# Designing a minibinder against a STAS/SEC14 domain

A binder for this site has to cover greasy side chains while satisfying the charges and backbone groups around them. Leucine, valine and methionine lie close to aspartate, lysine and arginine, and any polar group stripped of water needs a new partner. The target is a STAS/SEC14 domain-containing protein from Anaerolineae. All structures and binding outcomes here are computed, not measured.

Target sequence: MAVESKWLIGNAVILQRVEGGMDVDTLRFTAKTIIDMVEQSKRPLVHHLLDLRQCQTMPLNVRVMSKNLFEPLRHPHFGWSVIIADHDKVTMSVLSMALQINKIRFRLVSKPEEAVAFLQKQDAALPLMNINDVITFCQPAIANR

Starting binder, 83 residues: SKKKPLELIDDGDDNVVVRGGDDKDFKFGAEYDPDDEDDDDELKPFKKSIKYLKKEIKKTKDKKEKKAYKLLLKQVEDLKKEN

In silico complex, binder last:
Amino acid sequence: MAVESKWLIGNAVILQRVEGGMDVDTLRFTAKTIIDMVEQSKRPLVHHLLDLRQCQTMPLNVRVMSKNLFEPLRHPHFGWSVIIADHDKVTMSVLSMALQINKIRFRLVSKPEEAVAFLQKQDAALPLMNINDVITFCQPAIANR
Amino acid sequence: SKKKPLELIDDGDDNVVVRGGDDKDFKFGAEYDPDDEDDDDELKPFKKSIKYLKKEIKKTKDKKEKKAYKLLLKQVEDLKKEN
Repeated sequence: MAVESKWLIGNAVILQRVEGGMDVDTLRFTAKTIIDMVEQSKRPLVHHLLDLRQCQTMPLNVRVMSKNLFEPLRHPHFGWSVIIADHDKVTMSVLSMALQINKIRFRLVSKPEEAVAFLQKQDAALPLMNINDVITFCQPAIANR
Repeated sequence: SKKKPLELIDDGDDNVVVRGGDDKDFKFGAEYDPDDEDDDDELKPFKKSIKYLKKEIKKTKDKKEKKAYKLLLKQVEDLKKEN
């Protein structure tokens, strides 16, 4: 399974990284992990930082992305989904459309620094995030071993 | 790095897996806050997406990208009808 997950700041921000292919099982697992963590958190809003830069393939399918990844994130305690992605315009369009259709608060960025800056701007109650923790987590799995 | 050609993996009507190069200038709907909507049109995200896709189809010169945008347009139109 090419999905890695952890808490960035206690129970306030979920970090996820996906490597390889994003098939239906991976989409469902990613979403279930997020919602389980949101429900465990007990915070009013839990934010999400997702790094897709090591994800090589995604479905060219708004319905598949919508139903299996983003529709489950329609949760009252789910805050912002900040997605680090640098894919082609068609792929980025699928992400954007599936997110907008499900009315998920989101921001697409190309670098981890931008993701951290965005979240701190949107939620002033967040503790200060350690950018180095985010950068280290977002490195490819080989570099982390 | 440099933009890679778009790769379409055709394994049926709806299972096209796409890998392409970077496009760091992506600006369409890069940020969305539904709480900022003044309009209660439930279909607004679909309408926005359809308008965007039609514009990209007209402007895109690459045959593979154009085919991909047309496929996405059909998908979003079908989803809109279901809502």

The binder meets the target with a strand, a long loop and two helices. Each round mutates the parent, the best design so far.

Round 1. With Q75H+E82T, affinity for the target will probably stay put. On the binder's second helix, Q75 hydrogen bonds to the backbone of target L60 and V62, and histidine keeps the V62 bond. T82 gives up a salt bridge to target R63, which suggests that this ion pair is dispensable. The starting design remains the parent.

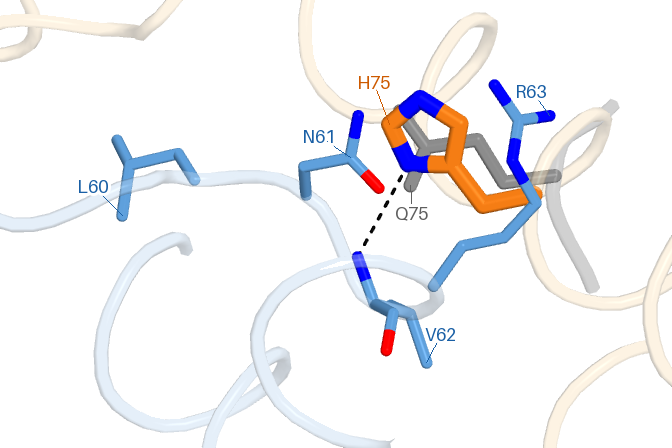
Q75H beside target L60, N61, V62 and R63, with the old side chain gray, the new one orange and target residues blue. The close-ups each come from a single predicted structure, whose polar contacts are dashed; the discussion ignores those that don't recur across predictions.

Round 2. Engineered into the parent, L8F+K59E is predicted to preserve binding. Phenylalanine on the first strand rests against target L60, which leucine only grazed. Glutamate removes a positive charge near target K89 but finds no stable partner. Both changes look chemically sensible, yet the pair brings no clear gain and is not kept.

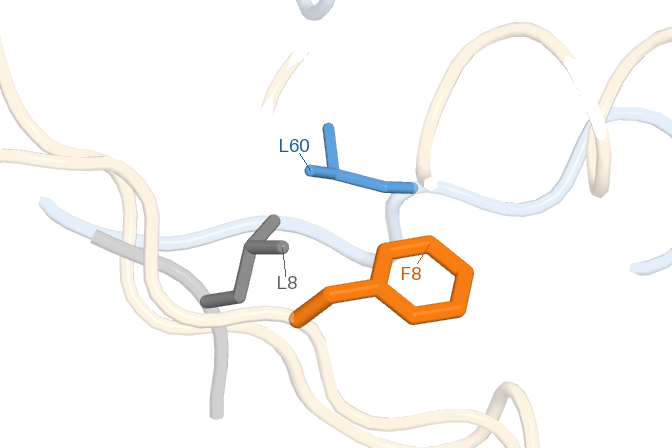
L8F next to target L60.

Round 3. The expected consequence of V18T+F26M+F28L is preserved binding. In the long loop, F26 lies across target K89, M92, S93, S96 and L108, and methionine abandons that patch. T18 loses valine's faint contacts. The pose shifts, however, and L28 reaches target S93, M97 and Q100 as well as S96, perhaps compensating. The parent stands.

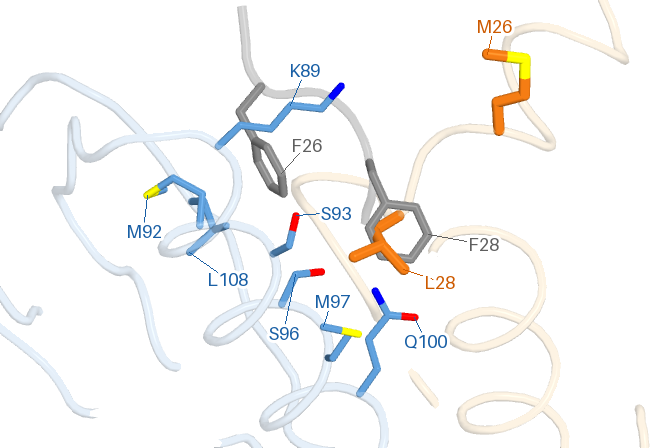
F28L and F26M with target K89, M92, S93, S96, M97, Q100 and L108.

Round 4. Given P34K+K59Y, affinity will probably hold steady. The loop proline sits against target K103 and R105, where a lysine would be unwelcome, and K34 makes no lasting contact. Neither does Y59. Proline's packing seems expendable, and again removing the charge near target K89 brings no evident benefit. Neither mutation is kept.

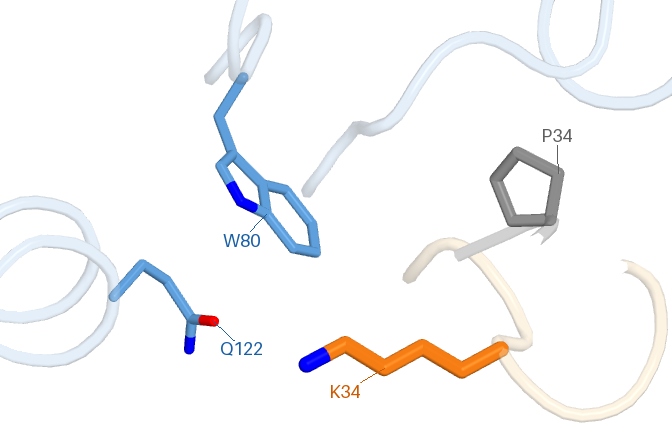
P34K with target W80 and Q122, the old binder laid onto the new pose.

Round 5. Built into the parent, R19S+L71S leaves predicted binding about the same. Serine drops R19's hydrogen bond to the backbone of target Q56, and S71 loses a glancing touch on target L60. Binder L6 picks up target Q56, H87 and T91, possibly offsetting the losses. The parent is unchanged.

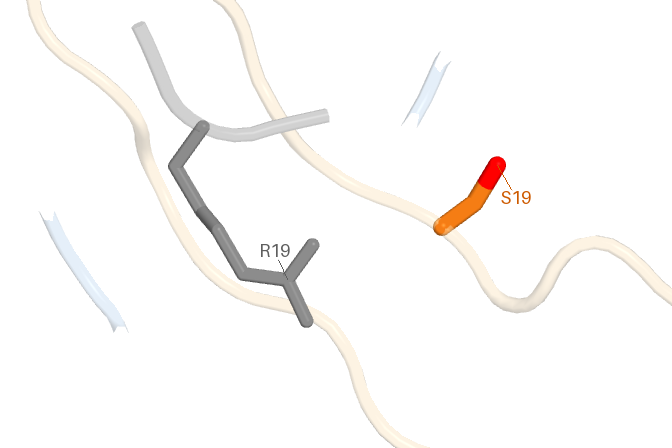
R19S, with the old binder laid onto the new pose and no target residue near enough to draw.

Round 6. The computed result of R19H+K59Y is unchanged binding. Histidine only brushes target Q56, H87 and D88, and Y59 again finds no partner. In this parent, arginine's hydrogen bond to target Q56 appears to matter little. The pair is set aside.

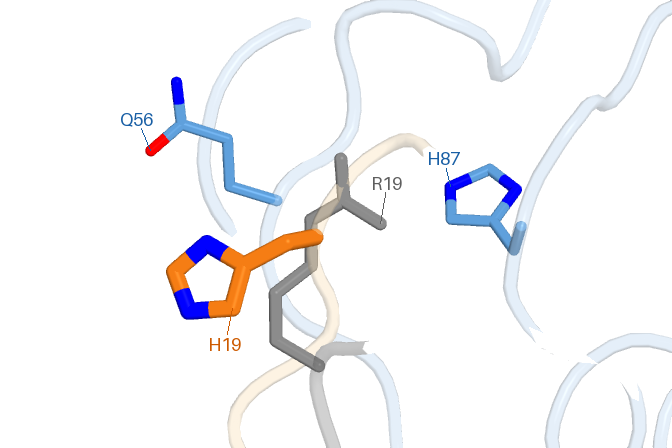
R19H near target Q56 and H87.

Round 7. With L6F+N15I+V16W, affinity will probably increase. F6 adds target V90 to leucine's contact with D88. On the second strand, N15 had no stable partner, whereas I15 lies against target L60 and pairs with its backbone. W16 moves off L60 to cover target D23, M58 and P59. Backbone pairing sheltered by nonpolar side chains is a plausible source of the gain, though no single mutation can take the credit. This becomes the parent.

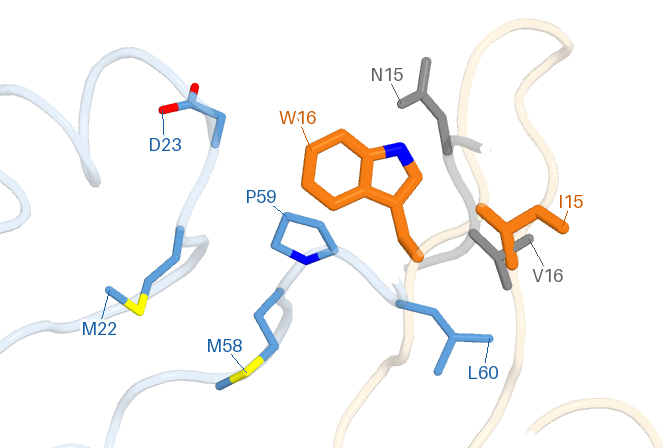
V16W and N15I with target M22, D23, M58, P59 and L60.

Round 8. Added to the new parent, D22K+A30L is predicted to tighten binding. Binder D22 sat against target D86, acid beside acid. Lysine removes that likely repulsion, pairs with the D86 backbone and hydrogen bonds to target S110. L30 keeps alanine's backbone bond to target L108 and adds nonpolar contact with it. Either change could help, and both are carried forward.

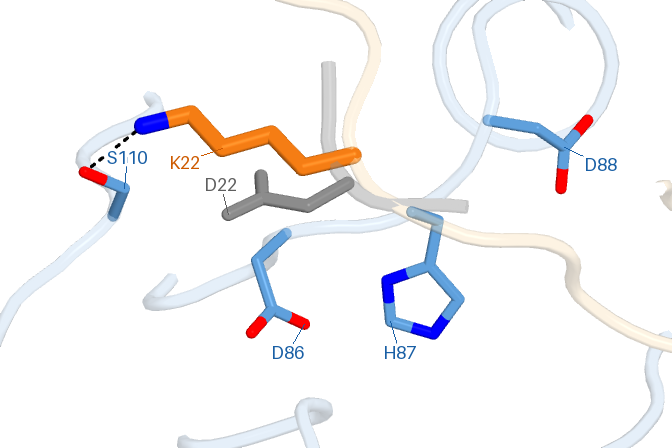
D22K among target D86, H87, D88 and S110.

Round 9. The modelled consequence of L8D+V17A+F46Y is weakened binding. V17 pairs with the backbone of target M58 and packs against it, while alanine only skims target Q56 and T57. The strand seems to slip, as W16 takes over the M58 bond and I15 loses its bond to target L60. D8 forfeits a faint contact with L60, and Y46 still meets target I101. Disturbed strand pairing is a likely cause, and the parent is retained.

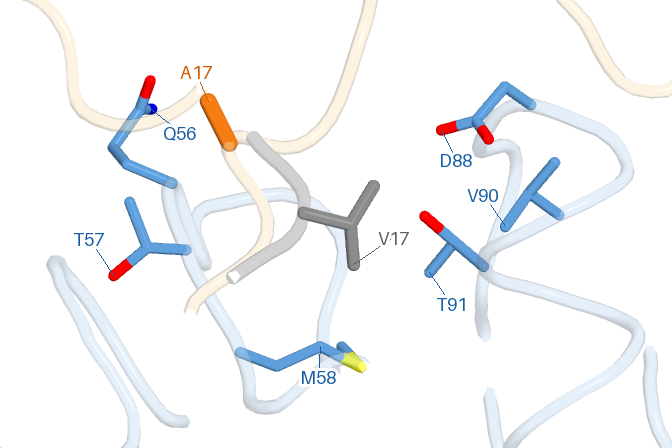
V17A with target Q56, T57, M58, D88, V90 and T91.

Round 10. In the case of W16T+R19K, affinity will probably stay level. Threonine trades tryptophan's broad coverage for a contact with target T57, so the large ring looks optional. R19 by now forms a salt bridge with target D86 and pairs with the Q56 backbone, and the similarly charged lysine does the same. The parent stays.

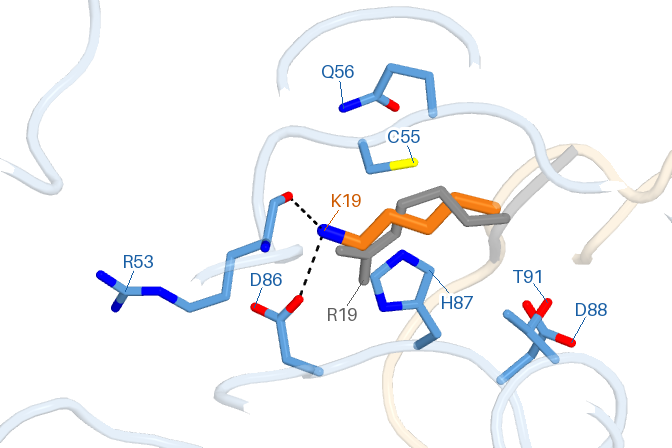
R19K with target R53, C55, Q56, D86, H87, D88 and T91.

Round 11. Introduced into the parent, F6T+G20N is expected to loosen binding sharply. Threonine barely reaches target V90, where phenylalanine covered both it and D88. G20 hydrogen bonds to target D88 through its backbone; asparagine loses that hold, and neighboring G21 lets go too. The loop may need glycine's small size and flexibility, although the lost ring could also be responsible. Both mutations are dropped.

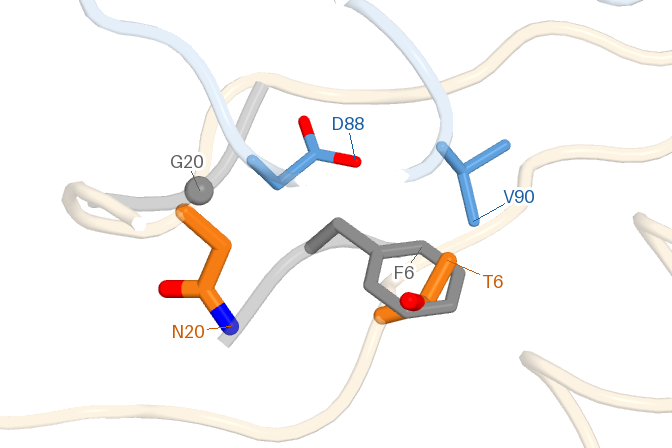
F6T and G20N near target D88 and V90.

Round 12. The predicted effect of V18A+L72I is weaker binding. A18 contacts target L60 instead of T57, and the L60 backbone bond passes from binder I15 to W16, hinting at another slip of the strand. On the second helix, leucine spans target L60 and V94, but isoleucine, branched closer to the backbone, reaches only V94. Even conservative swaps may spoil the fit here, and the parent is kept.

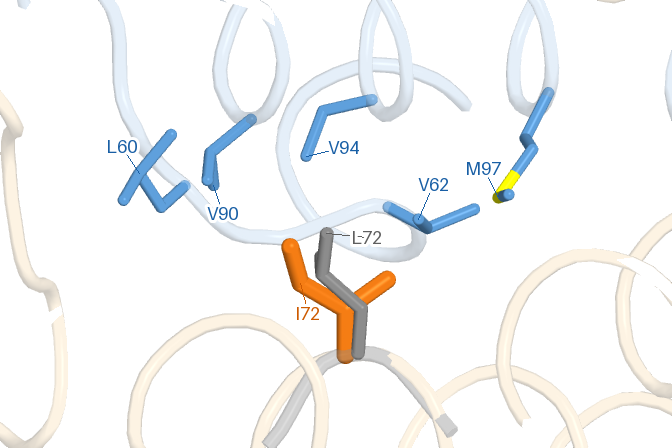
L72I among target L60, V62, V90, V94 and M97.

Round 13. With K22H+E42Y+F46L, affinity is unlikely to move much. Histidine keeps the backbone bond to target D86 but loses S110, suggesting that lysine itself is not essential. Y42 swaps a salt bridge with target K103 for a backbone hydrogen bond, and leucine meets target I101 as phenylalanine did. The set is not adopted.

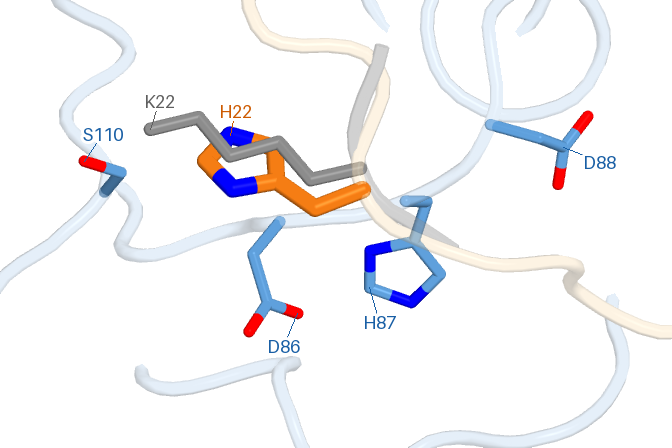
K22H beside target D86, H87, D88 and S110.

Round 14. Placed in the parent, Y69N+E82D greatly loosens predicted binding. Tyrosine covers target V90, which the small, polar asparagine hardly touches. The shorter D82 loses the salt bridge to target R63, and the loop's G20 and K22 lose backbone bonds to target D88 and D86. Since losing that salt bridge was tolerated in round 1, on an earlier parent, Y69N is the likelier culprit. The pair is discarded.

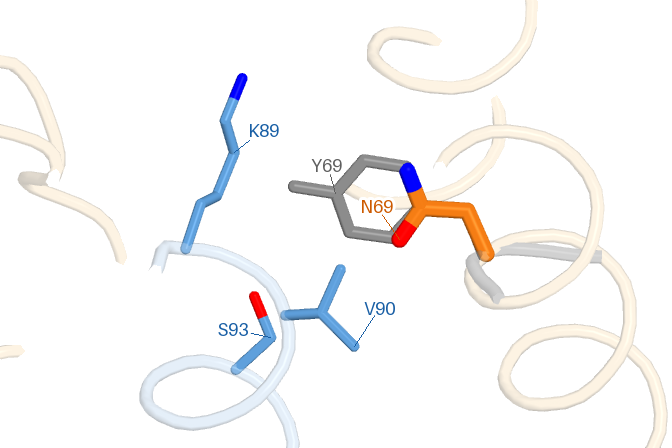
Y69N with target K89, V90 and S93.

Round 15. The expected outcome of G29M+L30W+Q75L is weakened binding. M29 adds contact with target Q100 and W30 still lies on target L108, each keeping its backbone bond. Leucine, however, cannot replace Q75's hydrogen bonds to the target backbone, and binder A68 and L72 come off target L60. Unsatisfied backbone groups may explain the decline, as might extra bulk in the loop. The parent holds.

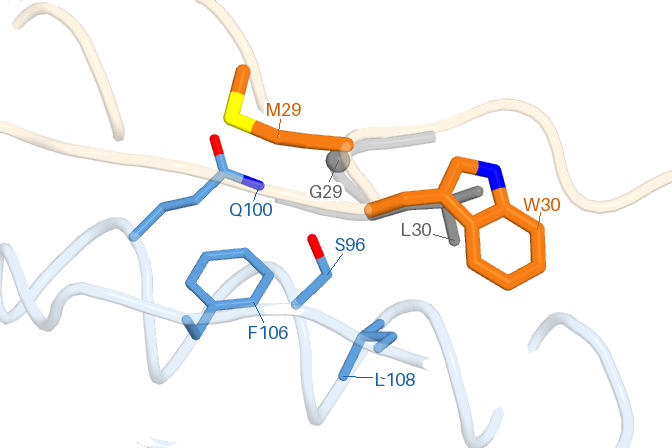
G29M and L30W with target S96, Q100, F106 and L108.

Round 16. Given W16V+Y69F, affinity will probably stay where it is. Valine contacts target T57 in place of D23, M58 and P59, again suggesting that tryptophan is optional. F69 keeps target V90 covered and also touches K89, so the ring seems to matter more than the hydroxyl. Neither mutation is kept.

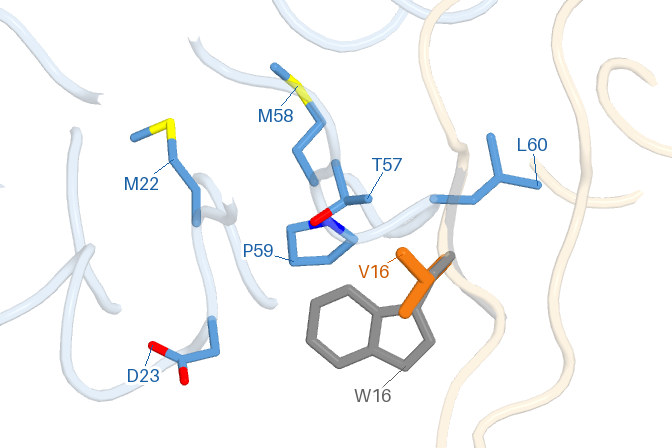
W16V with target M22, D23, T57, M58, P59 and L60.

The best design is the one from round 8, carrying L6F+N15I+V16W+D22K+A30L. It is predicted to bind far better than the start, with a confidently modelled interface.

Final sequence: SKKKPFELIDDGDDIWVVRGGKDKDFKFGLEYDPDDEDDDDELKPFKKSIKYLKKEIKKTKDKKEKKAYKLLLKQVEDLKKEN

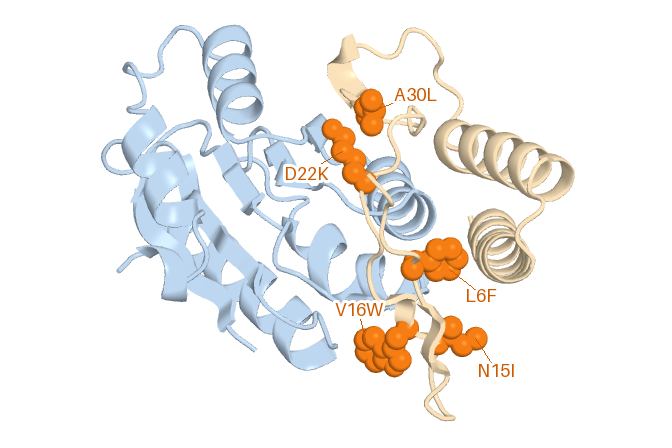
The final complex, with the target pale blue, the binder pale orange and side chains that differ from the start as orange spheres.

What does this target want? The predictions favor backbone pairing supported by nonpolar packing. Binder I15, V17 and R19 pair with target L60, M58 and Q56; G20, G21 and K22 follow target D88 and D86; and L30 and Y32 pair with target L108 and F106. Around that framework, they favor aromatic rings at binder positions 6 and 69 over target V90, leucine at 30 and 72, and a hydrogen-bonding side chain at 75. Near target D86, arginine or lysine suits binder position 19, and lysine or histidine suits 22. Binder positions 16, 46 and 59 appear more forgiving.

The predictions disfavor an acid beside target D86, small polar residues over target V90, alanine at binder positions 17 or 18, and replacing binder G20. Because the mutations always came in groups, each of these preferences remains an inference.